Client: The target is a DUF1877 family protein from Cyanophyceae, with this sequence: MGITFKYRRISLEYFEYSQCHPFGLDIEDFDELISFYDNLRCSDDFLDIGKDWQALHLLLTGEVATDKSQALSPLGNVVFGGIETEYESTYSKVRCLNSNEIIEIVKAMKDISTNDLISRFDPNTFNTTKIYPNPQPGGWDIEQLETVLLSYEKLKSFFKEAAEKDQLIFISPC

The starting minibinder is: MSLADEVKRRTRAAKPKNKKEAAAAFRKALFTVFLQNPVSDEEEERIERLRRRFRRVYRRVPDDDDDFDLEEALQ

In silico complex, binder last:
Amino acid sequence: MGITFKYRRISLEYFEYSQCHPFGLDIEDFDELISFYDNLRCSDDFLDIGKDWQALHLLLTGEVATDKSQALSPLGNVVFGGIETEYESTYSKVRCLNSNEIIEIVKAMKDISTNDLISRFDPNTFNTTKIYPNPQPGGWDIEQLETVLLSYEKLKSFFKEAAEKDQLIFISPC
Amino acid sequence: MSLADEVKRRTRAAKPKNKKEAAAAFRKALFTVFLQNPVSDEEEERIERLRRRFRRVYRRVPDDDDDFDLEEALQ
């Protein structure tokens, strides 16, 4: 049990189609919508970074945060960005980043390598702050950081693809 | 357990009062499950069967009628 962050990227075209159809008036649109989903089954448009969200946020921004009110644009928006939607996840509403926000994030991440993140890693800060999931008994160290760095590389690629394809990103804290 | 079961759970949790609210809740539940899960061929088949059952029950009730049976729709 824990808090995980899940990301789904969807074409603007698809999202606009889903919003323009009268959801409560004609169930036939669900049939067409489900068929449209056939093109979205591949795992490349879905990413689960698990419990790495707070560590990554701190590495990218230099700040500890648990929600959007503490986030700093644009790098803070990688984890806590977007506008609340009507869709619910376990710990909060799903948030949606638009294409312009995604492009800004990609530009900000472009020159930040995993080596840069390693150089920003301060185990004392991580352990004193008890950065989630606060691994025990050893606490945060460079071995524990490896999954965070992998999640960063995946997010960097994921956001880049979304920007190139003019997509939206939905962020779900589950 | 299954994503289809999660769609049912979310639809019920909205406590829709009529046919229109039920369809809105169902579509919202479908989209939410899609946002948060990769969907395998097996899960898609289960979801499609659920959707077809919902559609059948939905079509039987006039648009201005409050007698929509949600539990029948979600069988």

Consultant: Every structure and binding outcome here is a computational prediction, not a measurement.

Client: In the first round, does P38L+E45R give the binder better affinity than it starts with?

Consultant: Yes, predicted affinity is better, and this becomes the current lead. In a binder loop, P38 touches the target's F46, while the longer leucine also reaches S43. Position 45, in helix 3, has no lasting contact before or after. The added coverage may explain the gain, but neither swap is tested alone.

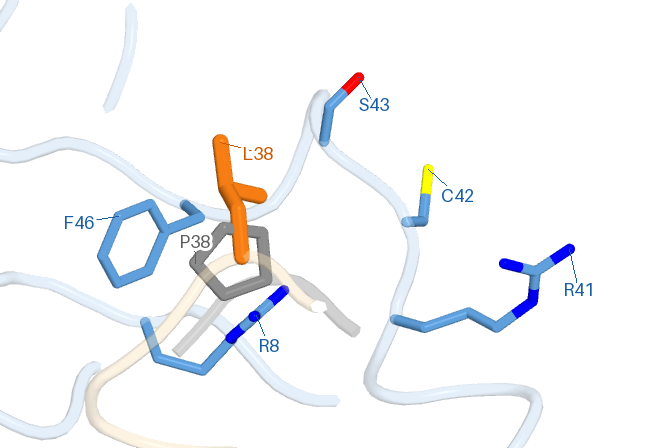
P38L beside target R41, S43 and F46, with the old side chain gray, the new one orange and target residues blue. These views use one predicted model apiece and draw its polar contacts as dashes; the text counts only contacts that most of the models share.

Client: Explain what Q36W does to binding.

Consultant: It greatly impairs predicted binding. Q36, in binder helix 2, hydrogen-bonds to the target's K6 and to the backbone of its E88. Tryptophan still lies against target S89, S172 and C174 but loses those bonds, suggesting that bulk cannot replace polar pairing here.

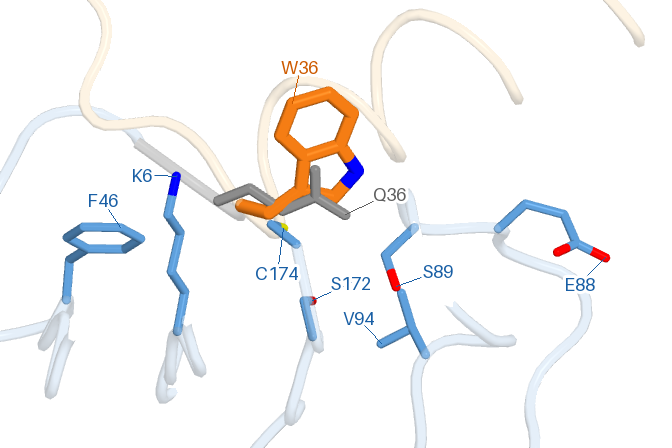
Q36W with target K6, E88, S89, S172 and C174.

Client: If we make E44F, do we lose affinity?

Consultant: No, we are predicted to gain it, and the swap joins the lead. In helix 3, E44 rests against the target's R41. Phenylalanine keeps that contact and adds target Y37. A ring probably suits the neighboring tyrosine and arginine, and removing a negative charge near target D38 may also help.

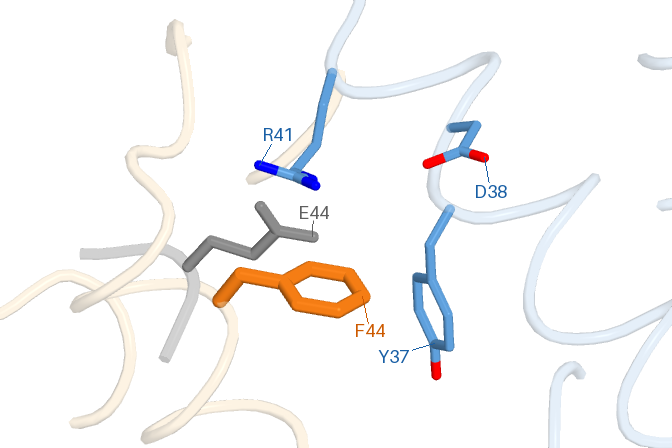
E44F with target Y37, D38 and R41.

Client: Does L38Y cost us anything in binding?

Consultant: Yes, some predicted binding is lost, so leucine stays. Tyrosine meets the same target residues, S43 and F46, so the larger ring finds no new partner. The binder's F54 and R55 also lose touch with target L25, though the local contacts don't explain why.

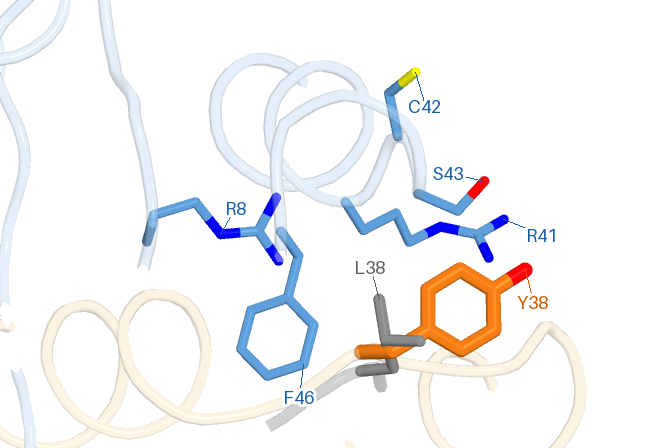
L38Y with target R41, S43 and F46.

Client: Is binding lost with E48V?

Consultant: No, the model has it gaining, and V48 is carried forward. E48, in helix 3, only grazes the target's Y37, whereas valine settles against target F30 and I34. That greasy patch plausibly prefers a nonpolar neighbor to a carboxylate.

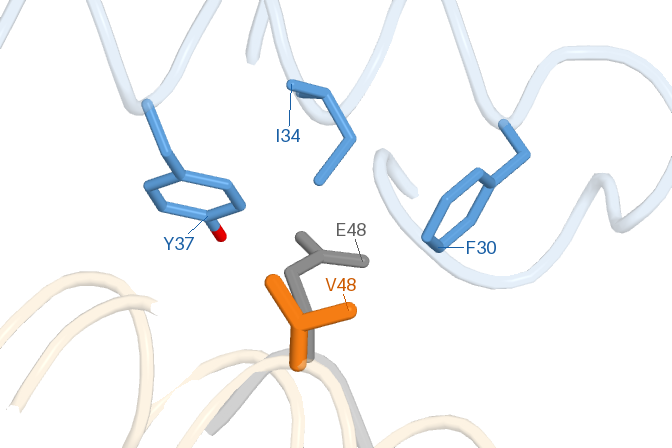
E48V with target F30, I34 and Y37.

Client: Does K28Y give better affinity than the current lead has?

Consultant: No, predicted affinity is far poorer. K28, in helix 2, lies along the target's E86 and Y87 and hydrogen-bonds to the E86 backbone. A flexible, positive side chain may suit that acidic loop, but the tyrosine variant cannot be placed reliably on the target, so the cause is uncertain.

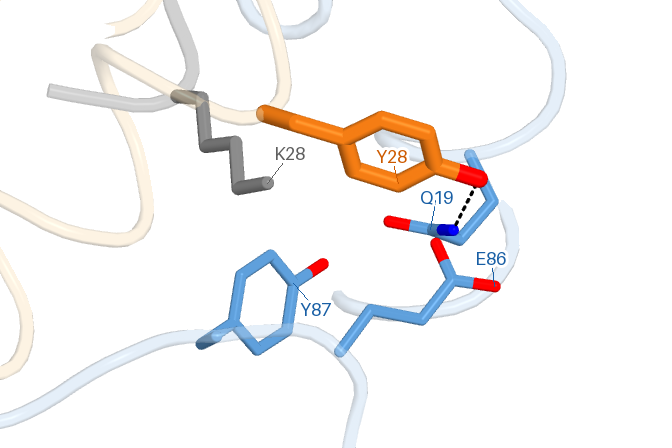
K28Y with target E86 and Y87.

Client: What does F31N+L35V do to binding?

Consultant: It severely impairs binding in the prediction. Both positions are in helix 2. F31 nestles among the target's I10, F15, F36, L40 and Y87, and L35 touches target R8 and F170. No trustworthy bound structure emerges after the swaps. Shrinking both side chains and making one polar probably undermines a hydrophobic core, but I can't apportion the blame.

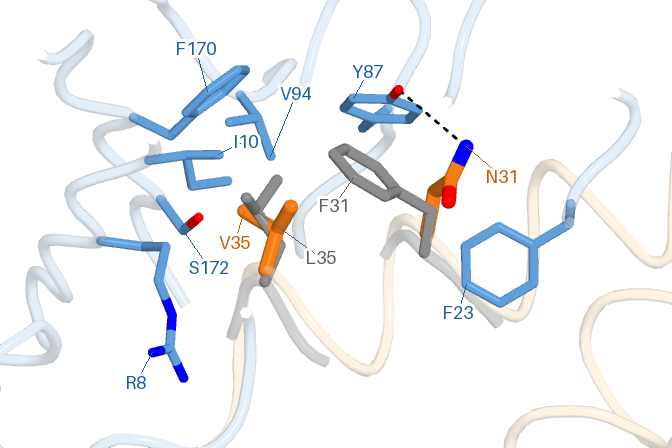
F31N+L35V with target R8, I10, Y87 and F170.

Client: If we make T32S+Q36N, does affinity fall?

Consultant: No, computed affinity rises, and both swaps enter the lead. T32, in helix 2, only brushes the target's Y87 and E88, while serine hydrogen-bonds to the E88 backbone. N36 gives up glutamine's bond to target K6 but keeps those to E88 and S172. The binder's K28 also gains a salt bridge with E88. The smaller pair may fit this loop more closely, though neither earns the credit alone.

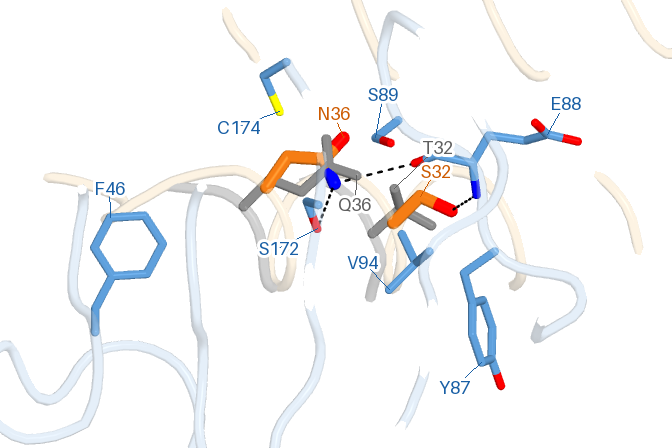
T32S+Q36N with target Y87, E88, S89 and S172.

Client: Is there a cost to F31W+L35T?

Consultant: Yes, modelled binding drops, and the lead stands. Compared with F31, tryptophan picks up the target's I10 and S18 but loses F23. L35 touches target Y87, V94 and F170, of which threonine keeps only F170. The backbone hydrogen bond from binder V39 to target R41 also disappears. Either the larger ring or the smaller, more polar threonine could be responsible.

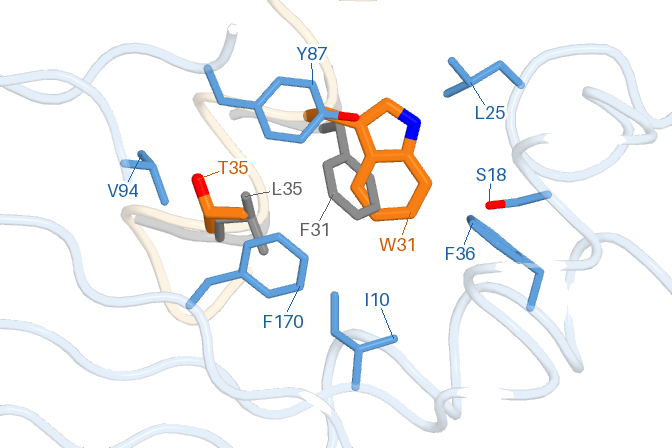
F31W+L35T with target I10, S18, Y87, V94 and F170.

Client: Is binding lost with K28R+L38R?

Consultant: No, it's predicted to be roughly preserved, so the lead is unchanged. R28 still touches the target's E86 but loses lysine's Y87 contact and E88 salt bridge. R38 leaves target R41, stays against F46, and adds hydrogen bonds to S43 and the F46 backbone. Gains and losses may cancel, or both swaps may matter little.

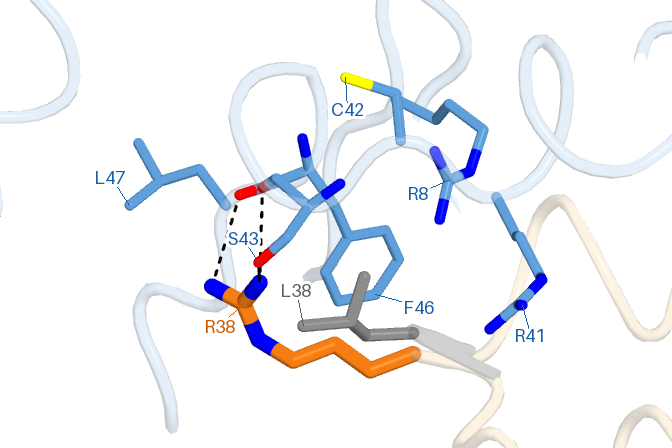
L38R with target R41, S43 and F46.

Client: Does V48F improve on the current lead's affinity?

Consultant: No, predicted affinity is about equal, and valine stays. In this lead V48 no longer holds a consistent contact, while phenylalanine reaches the target's F30, L33 and I34. Since that brings no advantage, the earlier gain here may owe more to removing glutamate than to filling space.

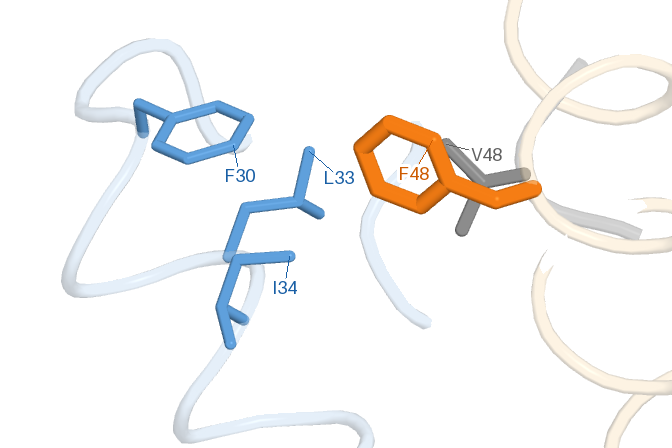
V48F with target F30, L33 and I34.

Client: Explain the effect of N36E on binding.

Consultant: It is predicted to impair binding sharply. Glutamate hydrogen-bonds to the target's S89 but loses asparagine's bonds to S172 and the E88 backbone. The salt bridge from binder K28 to E88 goes too. Unlike the amides of asparagine and glutamine, a carboxylate cannot donate a hydrogen bond, and it brings negative charge to an acidic loop. Both likely hurt.

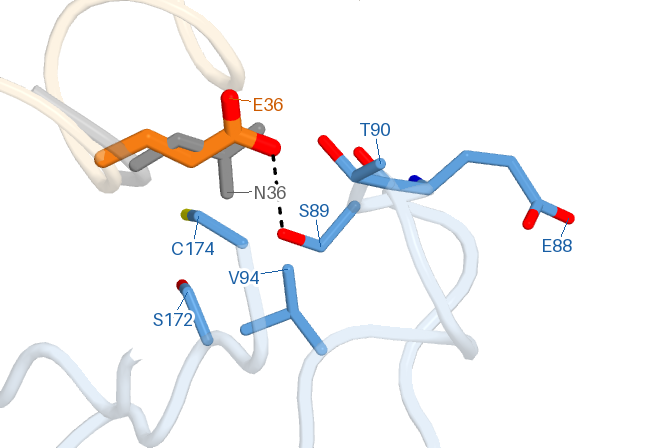
N36E with target E88, S89, S172 and C174.

Client: Do we lose affinity with F31M+S32D?

Consultant: Yes, predicted affinity falls, so neither is kept. Methionine retains the target's Y87 and finds F36, but loses phenylalanine's contacts with F15, F23 and L40. D32 still bonds to the target's E88 backbone, yet binder K28 loses its salt bridge there. A less well filled pocket, an acid beside E88, or both could account for it.

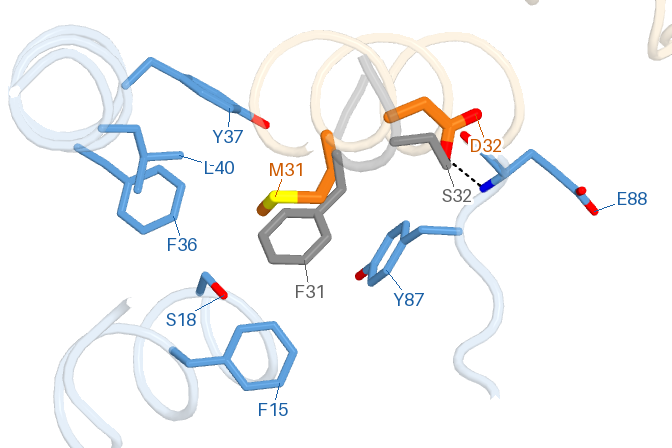
F31M+S32D with target F15, F36, L40, Y87 and E88.

Client: Does N37S cost us any binding?

Consultant: No, binding holds about level in the model, and the lead keeps N37. Either residue at this binder loop position makes a backbone hydrogen bond to the target's R8, which probably explains why the side chain matters little.

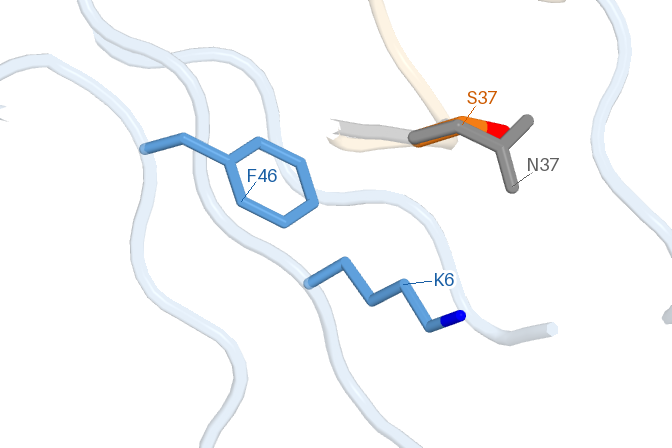
N37S with target K6 and F46.

Client: Is binding lost with F31R?

Consultant: Yes, predicted binding declines steeply. Arginine hydrogen-bonds to the target's Q19 and still touches F23 and Y87, but loses F15 and L40. Binder N36 and V39 also lose their bonds to target E88 and R41. This swap isolates position 31 and suggests that a charged group is a poor substitute for a ring in this hydrophobic pocket.

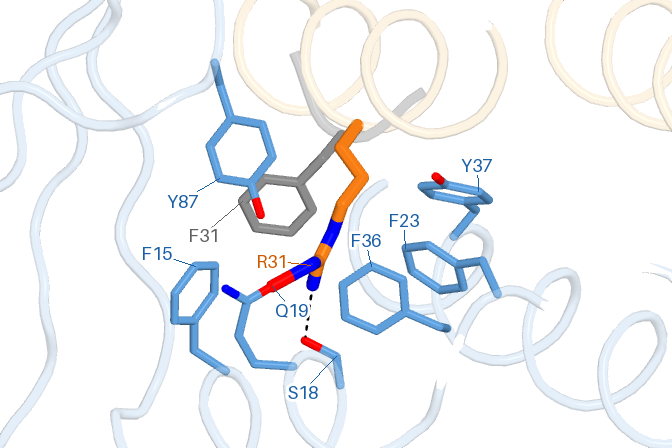
F31R with target F15, Q19, F23 and Y87.

Client: Which design comes out best overall?

Consultant: The one carrying T32S+Q36N+P38L+E44F+E45R+E48V, predicted to bind far better than the start, with a confidently modelled interface: MSLADEVKRRTRAAKPKNKKEAAAAFRKALFSVFLNNLVSDEEFRRIVRLRRRFRRVYRRVPDDDDDFDLEEALQ

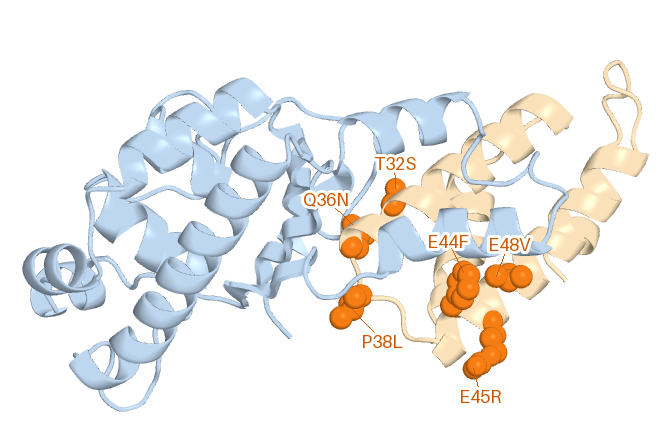
The final complex, with the target pale blue, the binder pale orange and side chains that differ from the start as orange spheres.

Client: So what does this target want from a binder?

Consultant: The predictions favor a hydrophobic center on helix 2, with F31 against the target's F15, F23, L40 and Y87, and L35 against its Y87, V94 and F170. Every design replacing F31 fares worse, while L35 is only ever changed alongside it.

Along the target's acidic E86 to S89 loop, they favor a positive residue at binder position 28, serine at 32 and a neutral amide at 36, the best design pairing S32 with N36. Leucine suits 38, with arginine possibly tolerated, and 37 seems to work through its backbone.

On helix 3, they favor phenylalanine at 44, against target Y37 and R41, and a nonpolar residue at 48, where extra size adds little. The binder's D41, R55 and R59 form salt bridges with target R41 or E28, but are untested.

They argue against tyrosine at binder positions 28 or 38, arginine at 31, tryptophan or glutamate at 36, and glutamate at 44 or 48.